User: What surface does this antibody Fv cover on its target, a bacterial DUF3718 domain-containing protein?
Target: MKVILFLVISGISNGSDEAFNYQLQKEYTDTKECVQASIIMRKVLRAEDNLQARETDVFAHCEISKEGLNAEEYSQESNKIRRLEKFYTTTKW
Starting binder: VH: QVQLKQSGPGLVAPSQSLSITCTVSGFYNRPRGVSWVRQPPGKGLEWLGVIWPSGRAYYNSALKSRLTISKDNSKSQVFLKMNSLQSEDTARYYCASSDPRGFYLDYWGQGTSVTVSA VL: DVLMTQSPLSLPVSLGDQASISCRSSQSLQSGNGNNNLEWYLQKPGQSPKLLIYKASNRASGVPNRFSGSGSGTDFTLKISRVEAEDLGVYYCFQSKYARQTFGGGTKLEIK

Computed backbone of the complex, before any changes:
């Protein structure tokens, strides 16, 4: 089963005031690994000194691929992600 | 697949508050911002503000004292609240998703007609 | 905030004509990576706006290749090589460089 980590780093550049958004996606075959990676990546990337920016934000979330799943299966797997996120001190998204 | 459906009142008395809900589907918790845009009758589009995936919001400078954009991720809903409505706030109000890669508005709701009248 | 100025305000055409719409911004929309953060939207009568062009020159999914965008910095152009009836409506430019975004005033494309 494919699980996709969506990672977004956004903020406002110092000096120029322009908004920025850097996006990365990574595939996993295991839901737990994806959720653990999302939590780790969020912690690592929230170092504010790295970006020369203000109002920075790091969004990381795992989503089950719909490929090969019906609506019920998709909902059940999505709920598993939500439960794992809460277990590992989940984000508010 | 991506859809934004809006709900809210169509007629509002002067000095009252507007509250519009945008229910999103097809996002499946993907990292998209949601923007609000209004269009007075016979006039152009006016950007009101955006809420980013984190919950951080940015507002039109002229309206920021009267606007609040918030969300409830568990219900896939985004809310627009505007206080102290006057006749010039009569407009069609849209929500739209912001593309995560470039902040542009790729999917739009159907719009909500709001009339502010005595 | 960035001011977005469109011209003309109204553009009457015959079907099959080429159409050209101009948008000028009060500040450069080019970011450090070279992208121009300028979009074009079409709003057909009675409909919600729809994205046509993003980052100045990229067509959105499903948009015919008779639509093309060009320009950089502060000056941008939308061209329609052969206008069809379904192209009628109001065209808006939009800047996405800054968190506080802005629309142009609109250009109405209509049949003579």
């Amino acid at each position: 089963m494919k699980v996709i980590l969506f990672l977004v780093i956004s903020g406002i550049s110092n000096g120029s005031d322009e908004a920025f958004n850097y996006q990365l996606q990574k595939e996993y075959t295991d839901t737990k690994e994806c959720v653990q990676a999302s939590i780790i990546m969020r912690k690592v990337l929230r170092a504010e000194d790295n970006l020369q920016a203000r109002e920075t934000d790091v969004f990381a979330h795992c989503e089950i691929s719909k490929e090969g799943l019906n609506a019920e299966e998709y909902s059940q797997e999505s709920n598993k992600i939500r439960r794992l996120e809460k277990f590992y001190t989940t984000t508010k998204w | 697949q991506v859809q934004l459906k809006q709900s809210g009142p169509g007629l509002v008395a002067p000095s009252q508050s507007l509250s519009i809900t945008c229910t999103v589907s097809g996002f499946y918790n993907r990292p998209r911002g949601v923007s609000w845009v209004r269009q007075p009758p016979g006039k152009g589009l006016e950007w009101l503000g955006v809420i980013w995936p984190s919950g951080r919001a940015y507002y039109n400078s002229a309206l920021k004292s009267r606007l609040t954009i918030s969300k409830d991720n568990s219900k896939s809903q985004v809310f627009l609240k505007m206080n102290s409505l006057q006749s010039e706030d009569t407009a069609r109000y849209y929500c739209a998703s912001s593309d995560p890669r470039g902040f542009y508005l790729d999917y739009w709701g159907q719009g909500t007609s709001v009339t502010v009248s005595a | 905030d960035v001011l977005m100025t469109q011209s003309p305000l109204s553009l009457p055409v015959s079907l099959g004509d080429q159409a050209s719409i101009s948008c000028r911004s009060s500040q450069s929309l080019q970011s450090g990576n070279g992208n121009n953060n300028l979009e074009w939207y079409l709003q057909k009568p009675g409909q919600s706006p729809k994205l046509l062009i993003y980052k100045a020159s990229n067509r959105a999914s499903g948009v015919p290749n008779r639509f093309s965008g060009s320009g950089s910095g502060t000056d941008f152009t939308l061209k329609i090589s052969r206008v069809e009836a379904e192209d009628l409506g109001v065209y808006y430019c939009f800047q996405s460089k800054y968190a506080r975004q802005t629309f142009g005033g609109g250009t109405k494309l209509e049949i003579k």

Model: The site consists mostly of beta strands and neighbouring loops. Every structure and binding outcome here is computed rather than measured. HC and LC mark the binder's heavy and light chains, numbered sequentially along each. Each round is compared with the parent, the best design so far.

User: Is this binder improved by HC S54R/LC K97Y?

Model: It appears not; predicted binding worsens. CDR-H2 gains a long, charged side chain, while CDR-L3 trades one for an aromatic ring. Neither design docks reliably, so contacts offer no explanation.

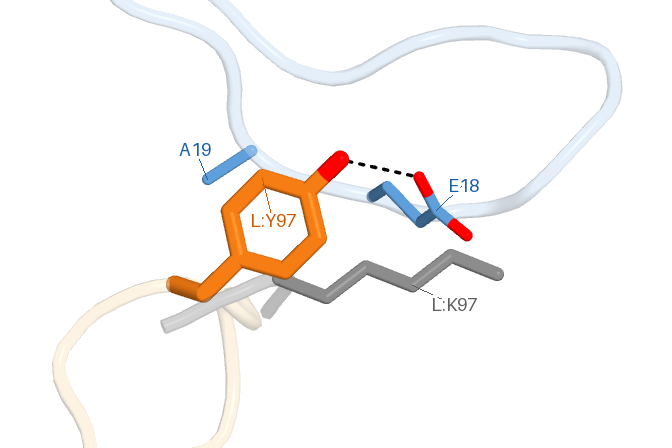
LC K97Y near target Glu18 and Ala19, with the old side chain gray, the new one orange and target residues blue. These views use one predicted model apiece and draw its polar contacts as dashes; the text follows the consensus of the predictions, so the two can differ.

User: Any binding benefit from HC L105I?

Model: None; it is a predicted liability. This CDR-H3 change stays hydrophobic but moves the branch closer to the backbone. With both poses uncertain, the cause is unclear.

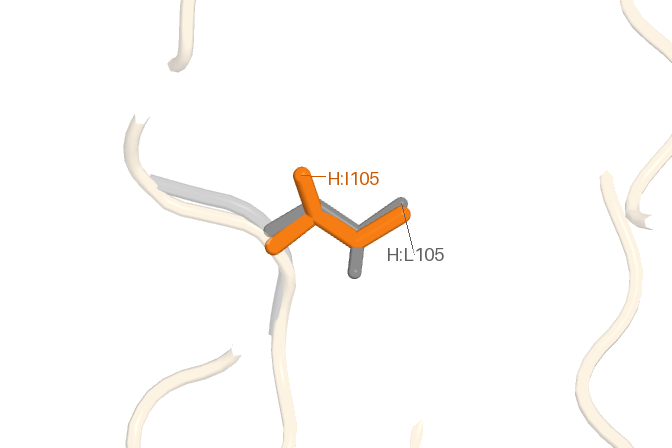
HC L105I, with the old binder laid onto the new pose and no target residue close enough to draw.

User: Does HC W52L/S54I reduce affinity for the target?

Model: No, predicted affinity stays about the same. Both CDR-H2 positions become aliphatic, but the binder still has no reliable placement. The starting design remains the parent.

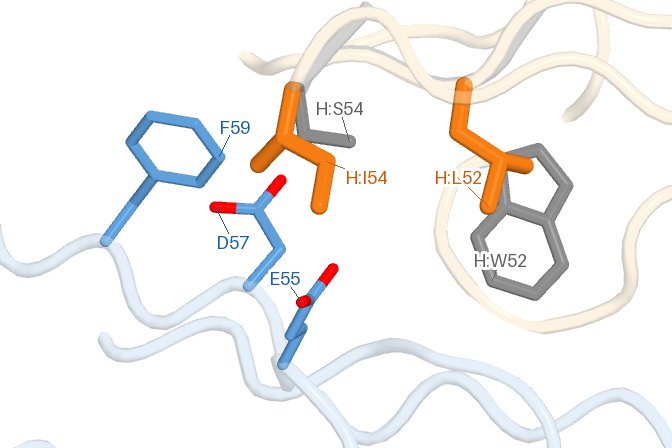
HC W52L/S54I near target Glu55, Asp57 and Phe59, with the old binder laid onto the new pose.

User: Does HC Y28V make the binder stick better?

Model: No, modelled binding gets worse. CDR-H1 swaps a large ring and hydroxyl for a small branched group, though the uncertain poses leave the loss unexplained.

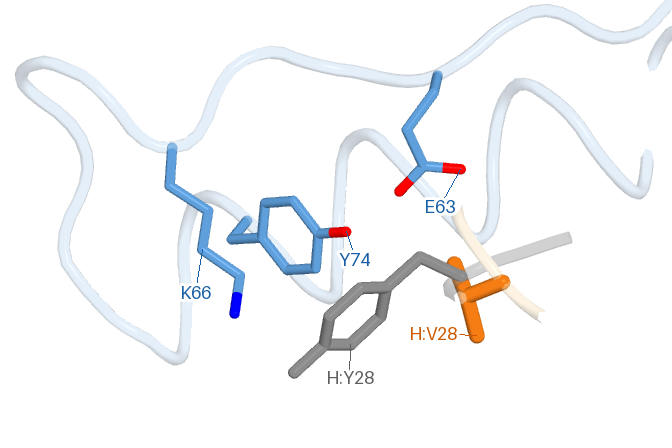
HC Y28V near target Glu63, Lys66 and Tyr74.

User: Is the binder improved by HC F27R?

Model: It appears so in the prediction, and this becomes the parent. The complex now has a credible pose, yet HC Arg27, in CDR-H1, makes no lasting contact with the target. Its effect may be indirect.

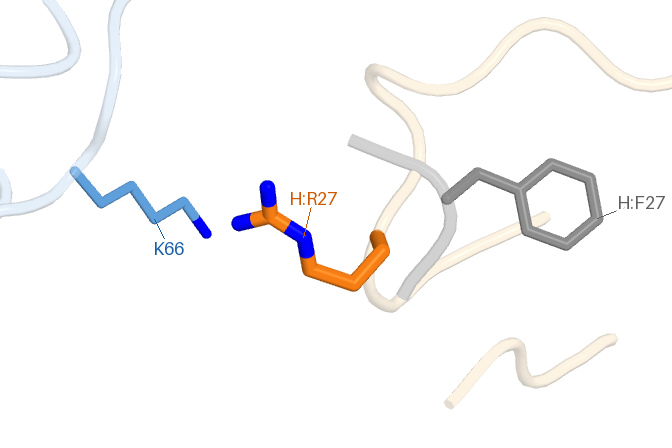
HC F27R near target Lys66, with the old binder laid onto the new pose.

User: Any benefit from HC Y58N/R101Q?

Model: None; predicted binding weakens. In the parent, HC Tyr58 of CDR-H2 rests against target Ile12 and Glu55 and hydrogen-bonds to Glu55, while HC Arg101 of CDR-H3 has no regular partner. The variant's pose is uncertain. Asparagine may be too short to replace tyrosine, but either change could be responsible.

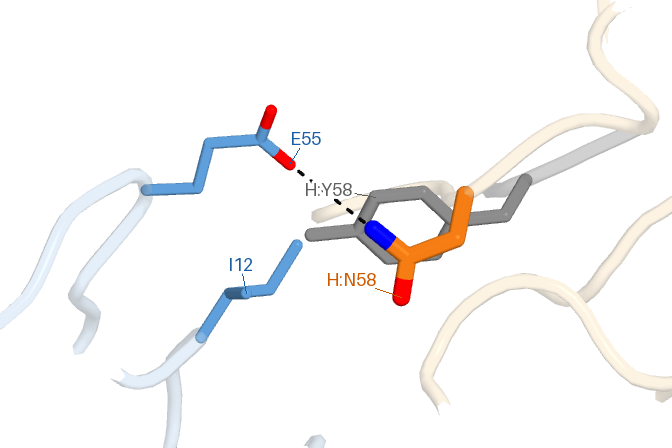
HC Y58N near target Ile12 and Glu55.

User: Does HC W52Y/LC K97R reduce affinity?

Model: Yes, predicted affinity falls sharply. The parent's HC Trp52 lies across target Ser10, Gly11 and Ala19, whose tiny side chains leave room for a broad ring. LC Lys97 leans on target Glu18 and forms a backbone-to-backbone hydrogen bond with Ala19. Both changes look conservative, yet together they leave no dependable pose.

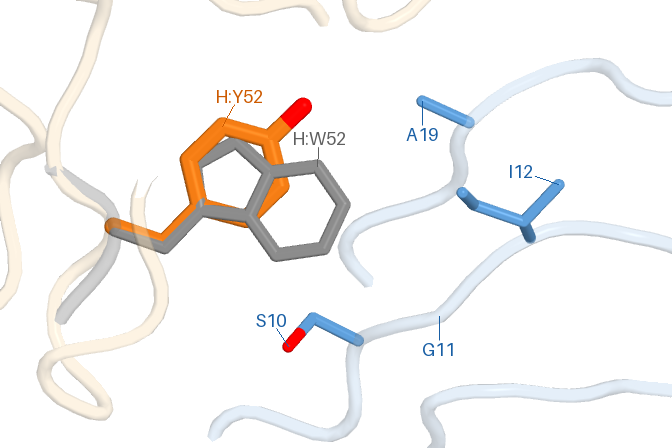
HC W52Y near target Ser10, Gly11, Ile12 and Ala19, with the variant laid onto the earlier design's pose.

User: Does LC Y98H make it stick better?

Model: No, modelled binding is far worse. LC Tyr98, in CDR-L3, sits against target Asp17 and Glu18; with histidine, the binder no longer docks reliably. The smaller, more polar ring probably covers that surface less well.

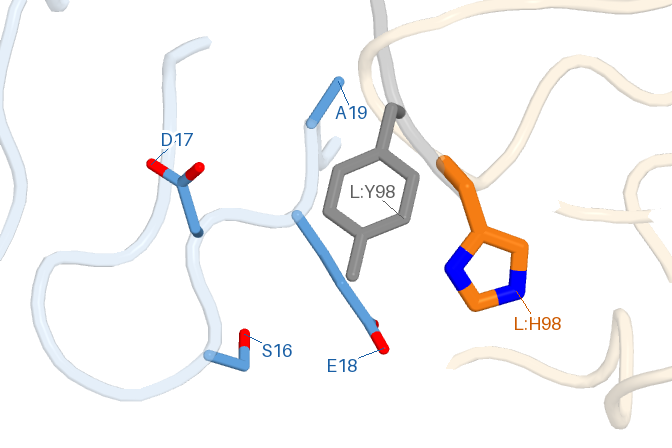
LC Y98H near target Ser16, Asp17, Glu18 and Ala19.

User: Is the binder improved by HC P31F?

Model: It appears so; predicted binding strengthens, and the change is kept. In CDR-H1, HC Pro31 touches target Phe6, Val8 and Phe59, with a backbone hydrogen bond to Gln23. Phenylalanine gives up Val8 and Gln23 but reaches His61. HC Tyr28 also gains target Phe6 and Glu63, and HC Arg30 gains Phe59. Removing the rigid proline may let the loop settle onto this aromatic patch.

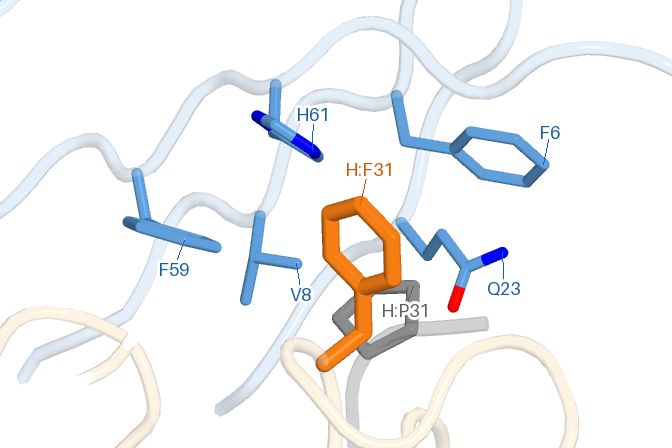
HC P31F among target Phe6, Val8, Gln23, Phe59 and His61.

User: Any benefit from HC F31A/D99S?

Model: Yes, a predicted benefit, and both carry forward. HC Ala31 loses the ring's contacts but restores the backbone bond to target Gln23. HC Tyr28 gains a backbone bond to target Glu63, while HC Ser54 loses its hydrogen bond to Asp57. HC position 99, in CDR-H3, has no persistent contact either way, though shedding negative charge might suit this acidic site. Credit cannot be divided, but HC position 31 seems not to need a ring.

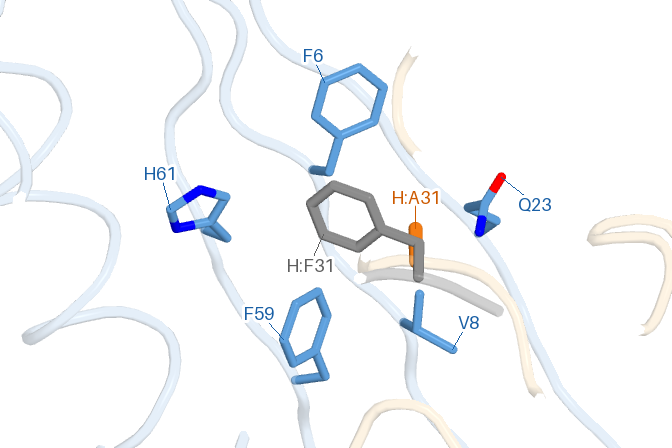
HC F31A among target Phe6, Val8, Gln23, Phe59 and His61.

User: Does HC P53M/S54Y reduce affinity?

Model: Yes, predicted affinity drops. In the parent's CDR-H2, Pro53 touches target Phe59 and Ser54 touches Asp57. Methionine spreads over target Val8, Asp57, Val58 and Phe59, tyrosine reaches Arg42 and Arg46, and both make backbone hydrogen bonds. Meanwhile HC Arg27 and Tyr28 rearrange around target Glu63, and HC Arg30 loses its hydrogen bond to His61. The added bulk may unsettle neighbouring CDR-H1 despite the wider contact.

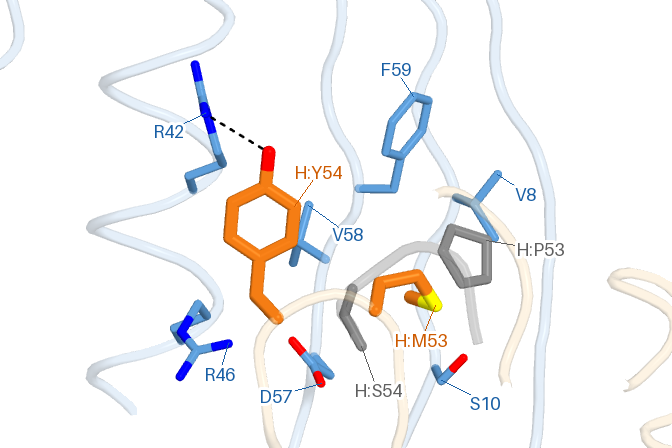
HC P53M/S54Y near target Val8, Arg42, Arg46, Asp57, Val58 and Phe59.

User: Does HC R30S/Y58K make it stick better?

Model: No, modelled binding is much worse. HC Arg30 lies against target Phe59 and His61 and hydrogen-bonds to the latter; serine keeps none of this. HC Lys58 retains target Ile12 but trades Glu55 for a salt bridge with Asp17. HC Tyr28 also loses its backbone bond to target Glu63. The new charge pair apparently cannot offset these losses.

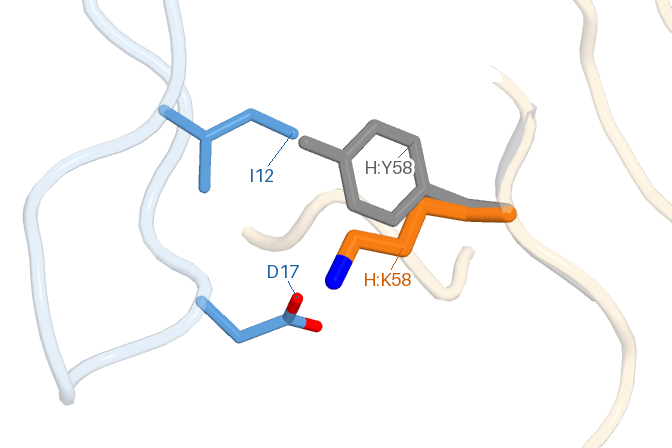
HC Y58K near target Ile12 and Asp17, with the old binder laid onto the new pose.

User: Is the binder improved by HC W52L alone?

Model: It appears not; predicted binding worsens greatly. Where tryptophan covers target Ser10, Gly11 and Ala19, leucine only grazes Ser10. HC Tyr28 and Ala31 lose their backbone bonds, and HC Tyr58 no longer rests on target Glu55, suggesting that the ring seats both loops. The earlier neutral result with HC W52L/S54I may reflect a parent with no settled pose to lose.

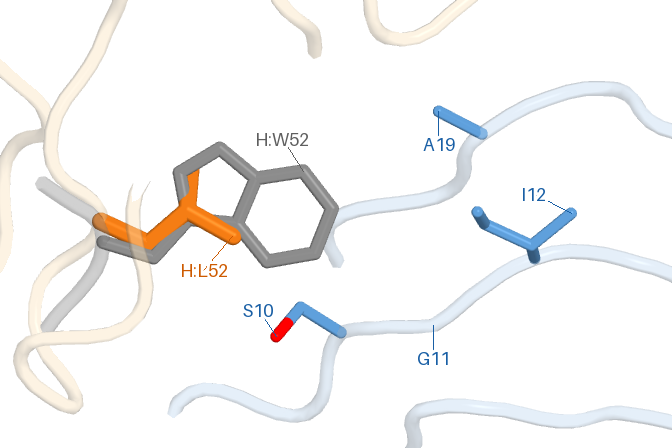
HC W52L near target Ser10, Gly11, Ile12 and Ala19.

User: Any benefit from HC R27F/S54A?

Model: Yes, a predicted benefit, making this the parent. HC Arg27 only brushes target Glu63, whereas the restored phenylalanine meets hydrophobic Ile4 and Phe6. HC Ala54 keeps serine's contact with target Asp57, adds Phe59 and, like HC Gly55, bonds to Asp57 through its backbone. HC Trp52 gains target Asp57, HC Ala31 trades Gln23 for Phe59, and HC Tyr58 loses some contact with Glu55. Either change could drive the gain. Since arginine fares better earlier, the preference at HC position 27 may depend on the surrounding sequence.

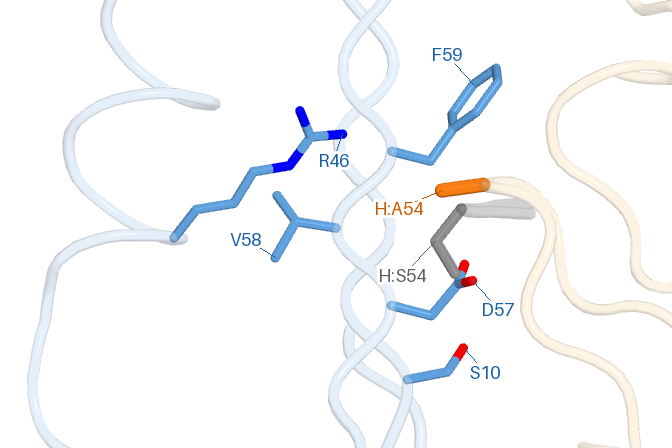
HC S54A near target Ser10, Arg46, Asp57, Val58 and Phe59.

User: Does HC W52G reduce affinity?

Model: Yes, predicted affinity falls steeply. Glycine abandons target Ser10, Gly11 and Ala19 and scarcely reaches Asp57. HC Phe27 loses target Phe6, and HC Tyr58 shifts its hydrogen bond to the Glu55 backbone. New contacts, HC Tyr28 with target Ile4 and an LC Lys97 salt bridge with Glu18, apparently cannot replace the ring.

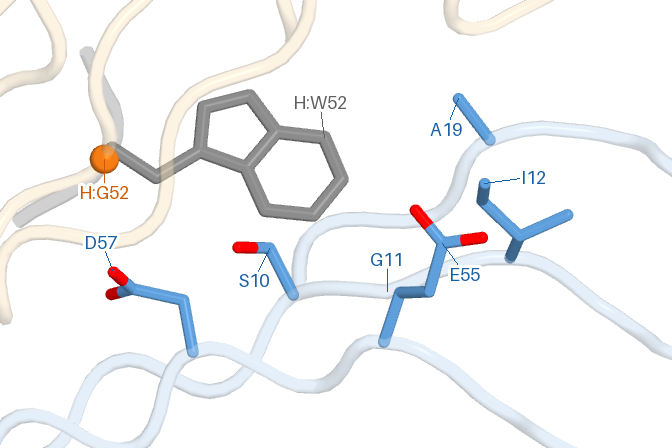
HC W52G near target Ser10, Gly11, Ile12, Ala19, Glu55 and Asp57.

User: Which design is best overall?

Model: The one from the HC R27F/S54A round, predicted to bind far better than the start and with a confidently modelled interface. Its net changes are HC P31A/S54A/D99S.
Final binder: VH: QVQLKQSGPGLVAPSQSLSITCTVSGFYNRARGVSWVRQPPGKGLEWLGVIWPAGRAYYNSALKSRLTISKDNSKSQVFLKMNSLQSEDTARYYCASSSPRGFYLDYWGQGTSVTVSA VL: DVLMTQSPLSLPVSLGDQASISCRSSQSLQSGNGNNNLEWYLQKPGQSPKLLIYKASNRASGVPNRFSGSGSGTDFTLKISRVEAEDLGVYYCFQSKYARQTFGGGTKLEIK

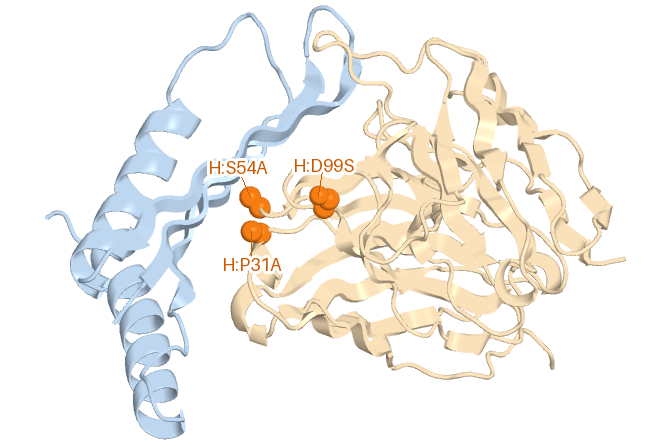
The final complex, with the target pale blue, the binder pale orange and side chains that differ from the start as orange spheres.

User: What does this target want from a binder?

Model: The predictions most clearly favor tryptophan at HC position 52, over target Ser10, Gly11 and Ala19, and tyrosine at LC position 98, against Asp17 and Glu18. With less isolated evidence, they favor compact HC Pro53 and Ala54, with the CDR-H2 backbone bonding to target Asp57, and HC Tyr58 spanning Ile12 and Glu55.

In CDR-H1, the best model sets aromatic Phe27 and Tyr28 against target Phe6, small Ala31 against Phe59, and long Arg30 along Phe59 with a salt bridge to Glu63. LC Lys97 bonds to the target Ala19 backbone. Positions left untested also take part: HC Arg56 along target Glu55 to Asp57, HC Phe103 over Ala19 to Asn21, and LC Gly32 at Glu18.

The predictions argue against shrinking the rings at HC positions 52 and 58 or LC position 98, adding bulk at HC positions 53 and 54 together, and giving up broad contact for a salt bridge.